# Side-chain swaps in a nanobody against a bacterial cupin

The nanobody covers a patch of strands and loops on a bacterial cupin type-2 domain-containing protein. The strands present a tryptophan, an arginine and an aspartate, along with threonines and aliphatic side chains. The loops add a glycine-rich stretch, a valine, a threonine and another aspartate.

Target sequence: MGRTGVAEDRHHSFAAASLEEVTAHGGARPILTRRVVGRTDSLNFIDLTVVPSGSDIGVHTHADDNEEIYVVVSGNATMRVDGRTIAVSPGDVVVNRPGGTHGLWNTGDEEVRLVVIEVPRGRAGRTVP

Starting nanobody: QVQLVETGGGLVQTGGSLRLSCKASGRTSDIIVLGWFRQAPGKERDFVAKINVLHGDTTYADSVKGRFTISRDNASNMVYLLMNNLKPEDTAVYYCAALALVETGPGIYRLRMYWGQGTQVTVSS

Computed backbone of the complex, before any changes:
């Protein structure tokens, strides 16, 4: 049975994920991540991400054609969101608006687990002048 | 970029109490964690207590749990260590510490630790 390089399964878990080490957006220490859903009609992607203690996702600016959502599953972290520094904890949802800027640091003692979802902005950007 | 100044050290009898204070100044808005460490003669610097500035959670070394309390006054940029039921083994230089998020290049941020000068606490038998 062949696969095209994007998982076709409908069920994904941190326990089963084959995570890769990545330096995210110029961060100081690497994170572990796996794209479990690739592009669909309604999604750009869903990633499962583990941020070890002391690791980070570097501050970066998104294009204005998408929104990115962080769902904090476990652990506590510090985020920078559009120039504001906030604490995040399990059950929190953080939305990075189109053109927004964010980063994340695991300033705690336990690993942080995130579900990262990126959705395309609707067709509003094709508005006729 | 962050300066920390401790006060409140001194000589105290076993079973006594002291309150250490630390004033943070400079770019205090970038501080994530404030805490206290201590260093006894001939020993390495050991963790005592910390408080997360953003959500207020506290963590203590096992050797001080139930005796020491860390607290903070956001309005004055002060952090405190109330030390009760002091023992001779608590004798040390106590250091205030801050973990801050620092921009080290355009859009590049790193965590940095800043230290105060230390204040002596001596617990006599």
């Amino acid at each position: 049975m062949g696969r095209t390089g994007v998982a076709e399964d409908r069920h994904h878990s941190f326990a089963a994920a084959s995570l890769e080490e990545v330096t995210a957006h110029g961060g100081a220490r690497p994170i572990l991540t796996r794209r479990v859903v690739g592009r669909t009609d309604s999604l750009n992607f869903i990633d499962l991400t583990v941020v070890p203690s002391g690791s980070d996702i570097g501050v970066h600016t998104h294009a204005d054609d998408n929104e990115e959502i962080y769902v904090v599953v476990s652990g506590n972290a510090t985020m920078r969101v559009d120039g504001r520094t906030i604490a995040v904890s399990p059950g929190d949802v953080v939305v990075n608006r189109p053109g927004g800027t964010h980063g994340l640091w695991n300033t705690g003692d336990e690993e942080v687990r995130l579900v990262v979802i990126e959705v395309p902005r609707g067709r509003a950007g094709r508005t006729v002048p | 970029q962050v300066q920390l100044v401790e006060t409140g050290g001194g000589l105290v009898q076993t079973g006594g109490s002291l309150r250490l204070s630390c004033k943070a100044s400079g770019r205090t808005s970038d501080i994530i964690v404030l805490g206290w460490f201590r260093q006894a003669p001939g020993k390495e610097r050991d963790f005592v207590a910390k408080i997360n500035v953003l959500h207020g959670d506290t963590t203590y070394a096992d050797s001080v749990k139930g005796r020491f309390t860390i607290s903070r006054d956001n309005a004055s940029n002060m952090v405190y260590l109330l030390m009760n039921n002091l023992k001779p083994e608590d004798t040390a230089v106590y250091y205030c510490a801050a973990l801050a998020l620092v921009e080290t290049g355009p859009g590049i941020y790193r965590l940095r630790m800043y230290w105060g000068q230390g204040t002596q606490v001596t617990v006599s038998s």

All structures and binding effects here are computed, and none of these binders has been made or assayed. Numbering is sequential along each chain and follows no antibody scheme.

At the start, binder CDR3 sets L101, Y109 and L111 against target W105, and R110 against target A28. In CDR2, L54 and H55 meet target A87, while K50 pairs with target D109. I32 of CDR1 rests on target T107. Each variant is built from, and compared with, the best design so far, called the parent.

## T59K

The CDR2 swap T59K ranks higher than the starting design. Binder T59 has no lasting contact with the target, whereas the longer lysine reaches target D109 and forms a salt bridge. Added positive charge beside this carboxylate is a likely source of the gain, though binder Y109 also picks up a hydrogen bond to target R80. T59K is carried forward.

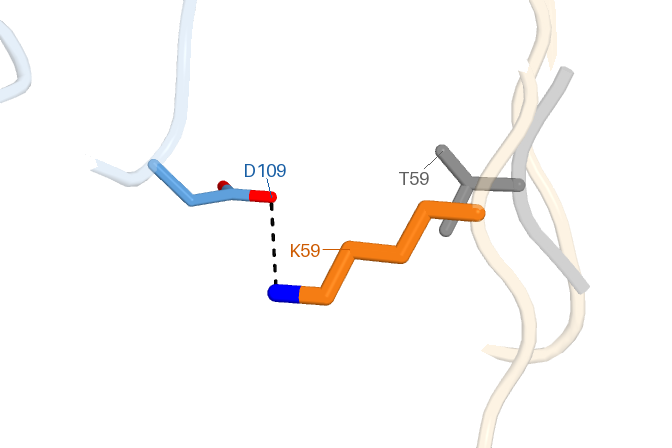
T59K beside target D109, with the old side chain in gray, the new one in orange and the target in blue. Only one of the repeated predictions is pictured each time, with dashes for its possible hydrogen bonds; the text goes by what most predictions agree on, which may be fewer bonds.

## G107S

G107S, in CDR3, is predicted to be about neutral. Glycine and serine both only graze target V59, so the added hydroxyl appears to find nothing useful to do. The parent keeps its glycine.

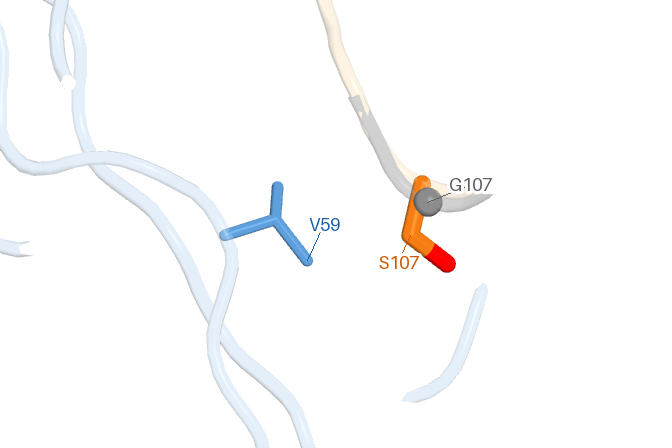
G107S with target V59.

## L101R

With L101R in CDR3, the variant ranks far lower. The parent's leucine lies against target W105, but the arginine variant cannot be placed reliably, so its contacts are unknown. A plausible reading is that a long, charged side chain suits this spot beside the indole ring much less well than a compact hydrocarbon. L101 stays.

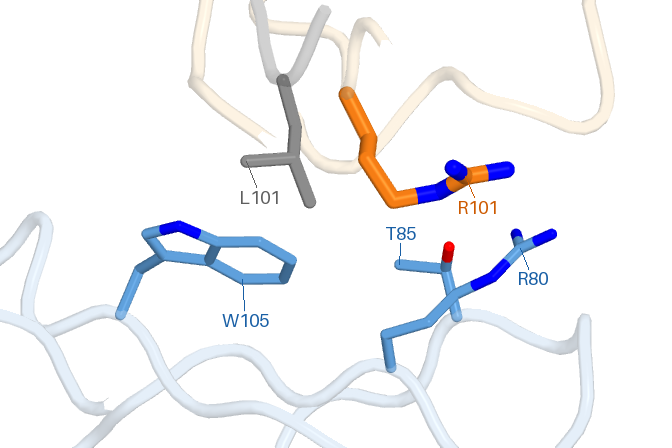
L101R with target R80, T85 and W105.

## L99G

The CDR3 swap L99G is predicted to be severely damaging. Binder L99 only brushes target T107, and the glycine variant has no trustworthy docked position. So light a contact does not explain the loss. The leucine may support the shape of CDR3, which a flexible glycine could loosen. The swap is dropped.

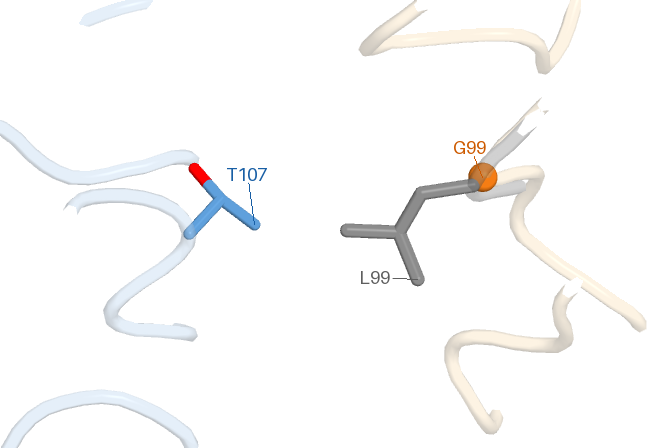
L99G, laid onto the parent's pose, with target T107.

## Y109L

Y109L, also in CDR3, is superior by the score. The tyrosine lies against target V59, R80 and W105 and hydrogen-bonds to R80. Leucine gives up R80 but keeps V59 and W105. This suggests that nonpolar fit against the valine and tryptophan matters more here than the hydrogen bond. The parent now carries T59K and Y109L.

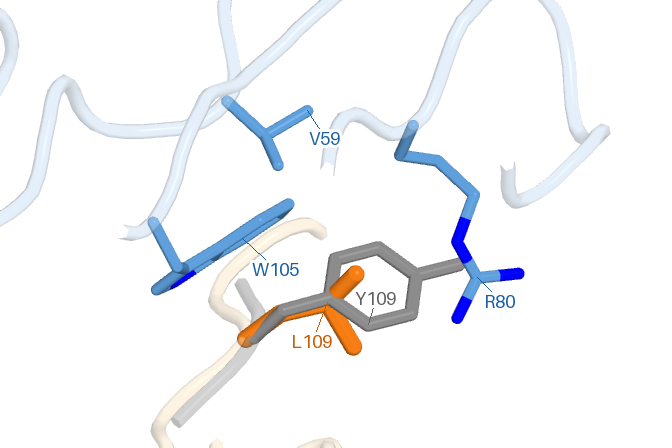
Y109L with target V59, R80 and W105.

## L109F

L109F puts a ring back at the same position and ranks lower. Phenylalanine keeps the leucine's contacts with target V59 and W105 and also reaches target R80. Meanwhile, the parent's salt bridge from binder D30 to R80 disappears. Both aromatic residues tried here touch R80 and both trail leucine, so a ring may crowd the arginine. L109 is retained.

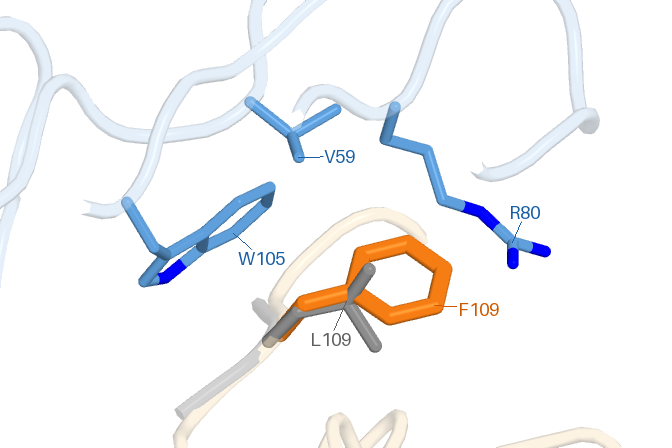
L109F with target V59, R80 and W105.

## S29D

In CDR1, S29D is predicted to be tolerated, with no clear gain. Neither serine nor aspartate holds a contact with the target, which is consistent with the new charge making little difference. The parent is unchanged.

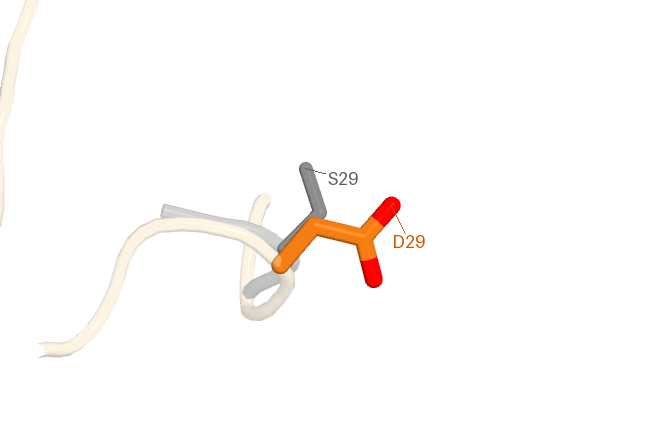
S29D, with no target residue near enough to draw.

## L101M

L101M makes the nanobody far less likely to bind, by the model. Methionine still meets target W105, as leucine does, and extends to target T85, so the contacts alone do not account for the drop. Nonpolar character seems insufficient at this CDR3 position, and leucine's branched shape may fit better than a flexible, unbranched chain. The parent keeps L101.

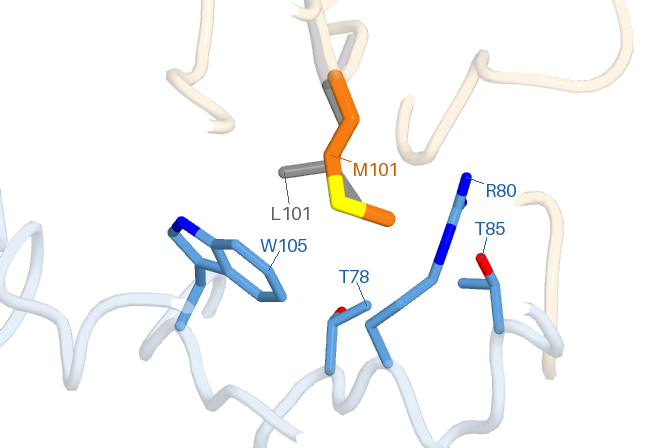
L101M with target T78, R80, T85 and W105.

## D30E

The CDR1 variant D30E ranks about level with the parent. Aspartate and glutamate each form a salt bridge with target R80. The pairing apparently accommodates an extra methylene without profiting from it, and D30 remains.

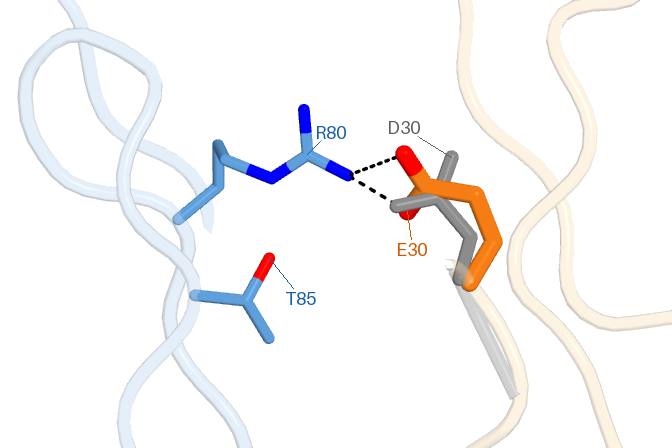
D30E with target R80 and T85.

## L54R

L54R, in CDR2, is predicted to be deleterious. Leucine and arginine both lie against target T85 and A87, so no lost partner explains the result. Arginine may pay a price for bringing charge onto an uncharged stretch of strand, where it gains no salt bridge. L54 is kept.

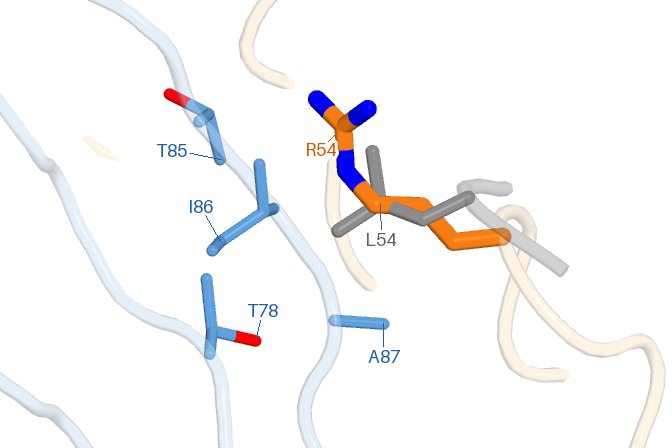
L54R with target T78, T85, I86 and A87.

## L101F

By the score, the CDR3 swap L101F is inferior to the parent. Phenylalanine preserves the contact with target W105 and adds target T78, but binder L111 loses its contact with target T107. The bulkier ring may disturb the neighbouring packing. The penalty is smaller than for arginine or methionine, yet every replacement points to a preference for leucine's size and shape. The swap is not kept.

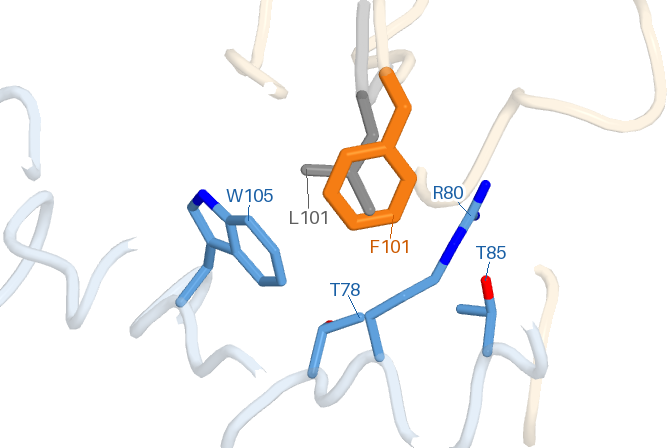
L101F with target T78, R80, T85 and W105.

## R110Y

R110Y, in CDR3, ranks far below the parent. Like arginine, tyrosine hydrogen-bonds to the backbone of target G26 and rests against target A28, leaving the loss unexplained by contacts. Arginine's positive charge or flexibility may suit the backbone carbonyls of this glycine-rich loop better than a rigid phenol does. R110 stays.

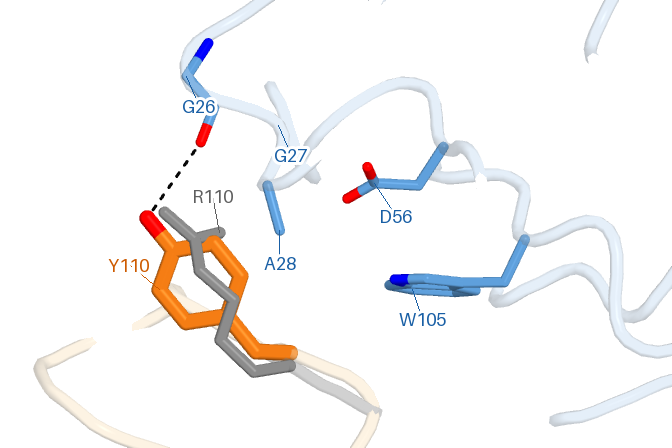
R110Y with target G26, G27, A28, D56 and W105.

## H55N

The CDR2 swap H55N is predicted to be beneficial. Histidine and asparagine both sit against target A87, and no new interaction accounts for the gain. The smaller amide may simply fit more easily beside the alanine. H55N joins T59K and Y109L in the parent.

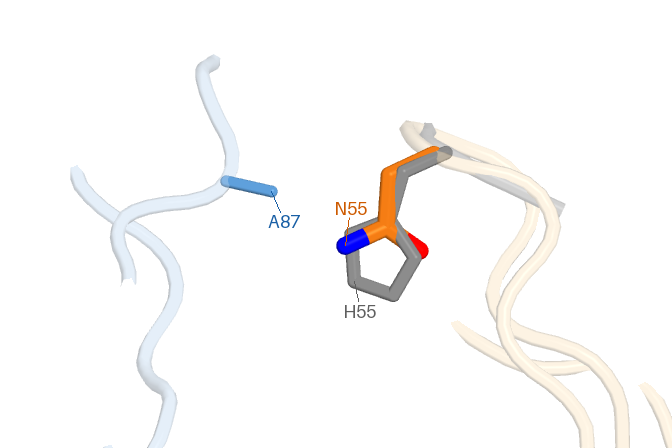
H55N with target A87.

## L111S

With L111S in CDR3, the model finds binding much less likely. Leucine spans target W105 and T107, whereas serine makes no stable contact. The salt bridge between binder D30 and target R80 is lost too. A short, polar side chain probably leaves a gap beside the tryptophan, with effects that spread across the interface. L111 is retained.

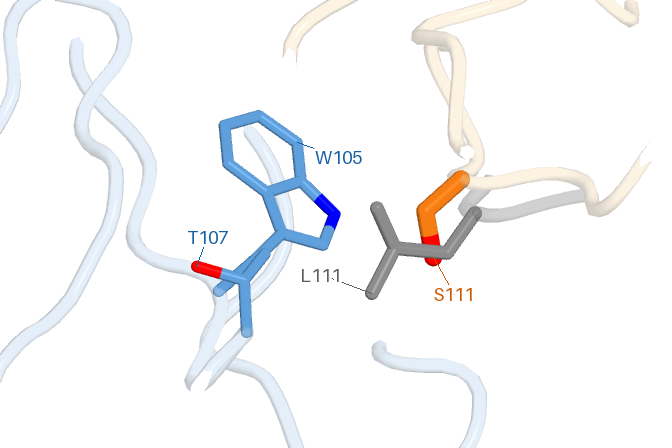
L111S with target W105 and T107.

## S29D on the parent carrying H55N

S29D, now made in the presence of H55N, is again predicted to be neutral. This CDR1 position has no persistent partner on the target as either serine or aspartate, and the parent keeps S29.

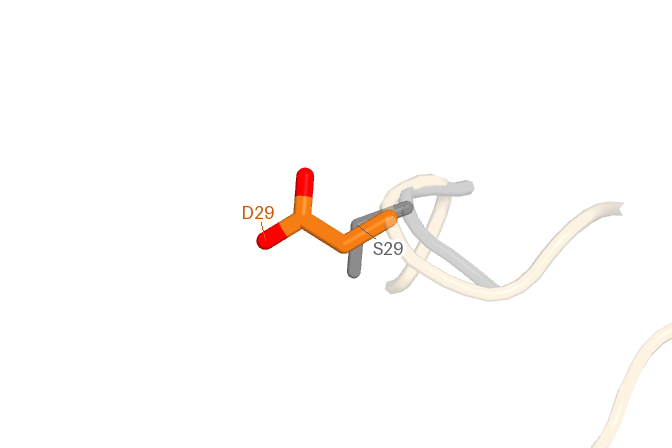
S29D, with no target residue within drawing range.

## The resulting design

The best design combines T59K, Y109L and H55N. It ranks far higher than the starting nanobody, and its interface is predicted with moderate confidence.

Final sequence: QVQLVETGGGLVQTGGSLRLSCKASGRTSDIIVLGWFRQAPGKERDFVAKINVLNGDTKYADSVKGRFTISRDNASNMVYLLMNNLKPEDTAVYYCAALALVETGPGILRLRMYWGQGTQVTVSS

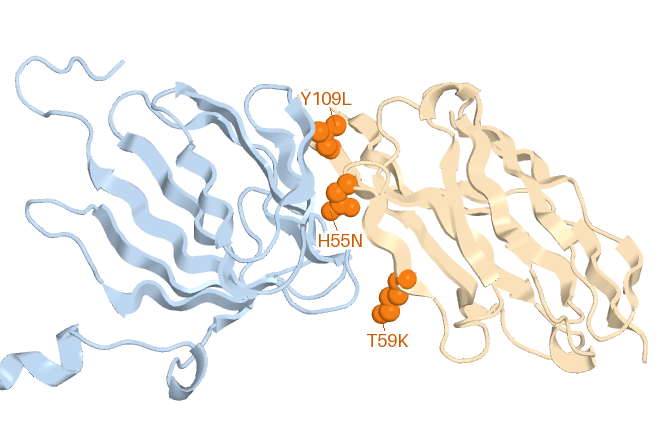
The whole final complex, with the target in pale blue, the binder in pale orange and the side chains that differ from the start as orange spheres.

## What this target wants from a binder

The predictions favor a cluster of leucines around target W105, supplied by binder positions 101, 109 and 111. L109 also reaches target V59, and L111 reaches target T107. Shape appears to matter as well as hydrophobicity, since leucine outranks arginine, methionine and phenylalanine at 101, both tested aromatics at 109, and serine at 111. Binder L99, against target T107 in the final model, is strongly preferred to glycine.

Around that cluster, the predictions favor complementary charges: binder K50 and K59 against target D109, and an acid of either length at binder position 30 against target R80. The role of K50 rests on modelled contacts alone, as does that of binder I32 against target T78 and T107. At binder position 110, arginine suits the target's G26 to A28 loop far better than tyrosine. Along the target strand from T85 to A87, the favored binder residues are a nonpolar L54 and a small, neutral N55.

The swaps tried at binder positions 29 and 107 make little predicted difference. The changes to avoid, by the model, are rings at 101, 109 or 110, long flexible chains at 101, arginine at 54, and cutting back the leucines at 99 or 111.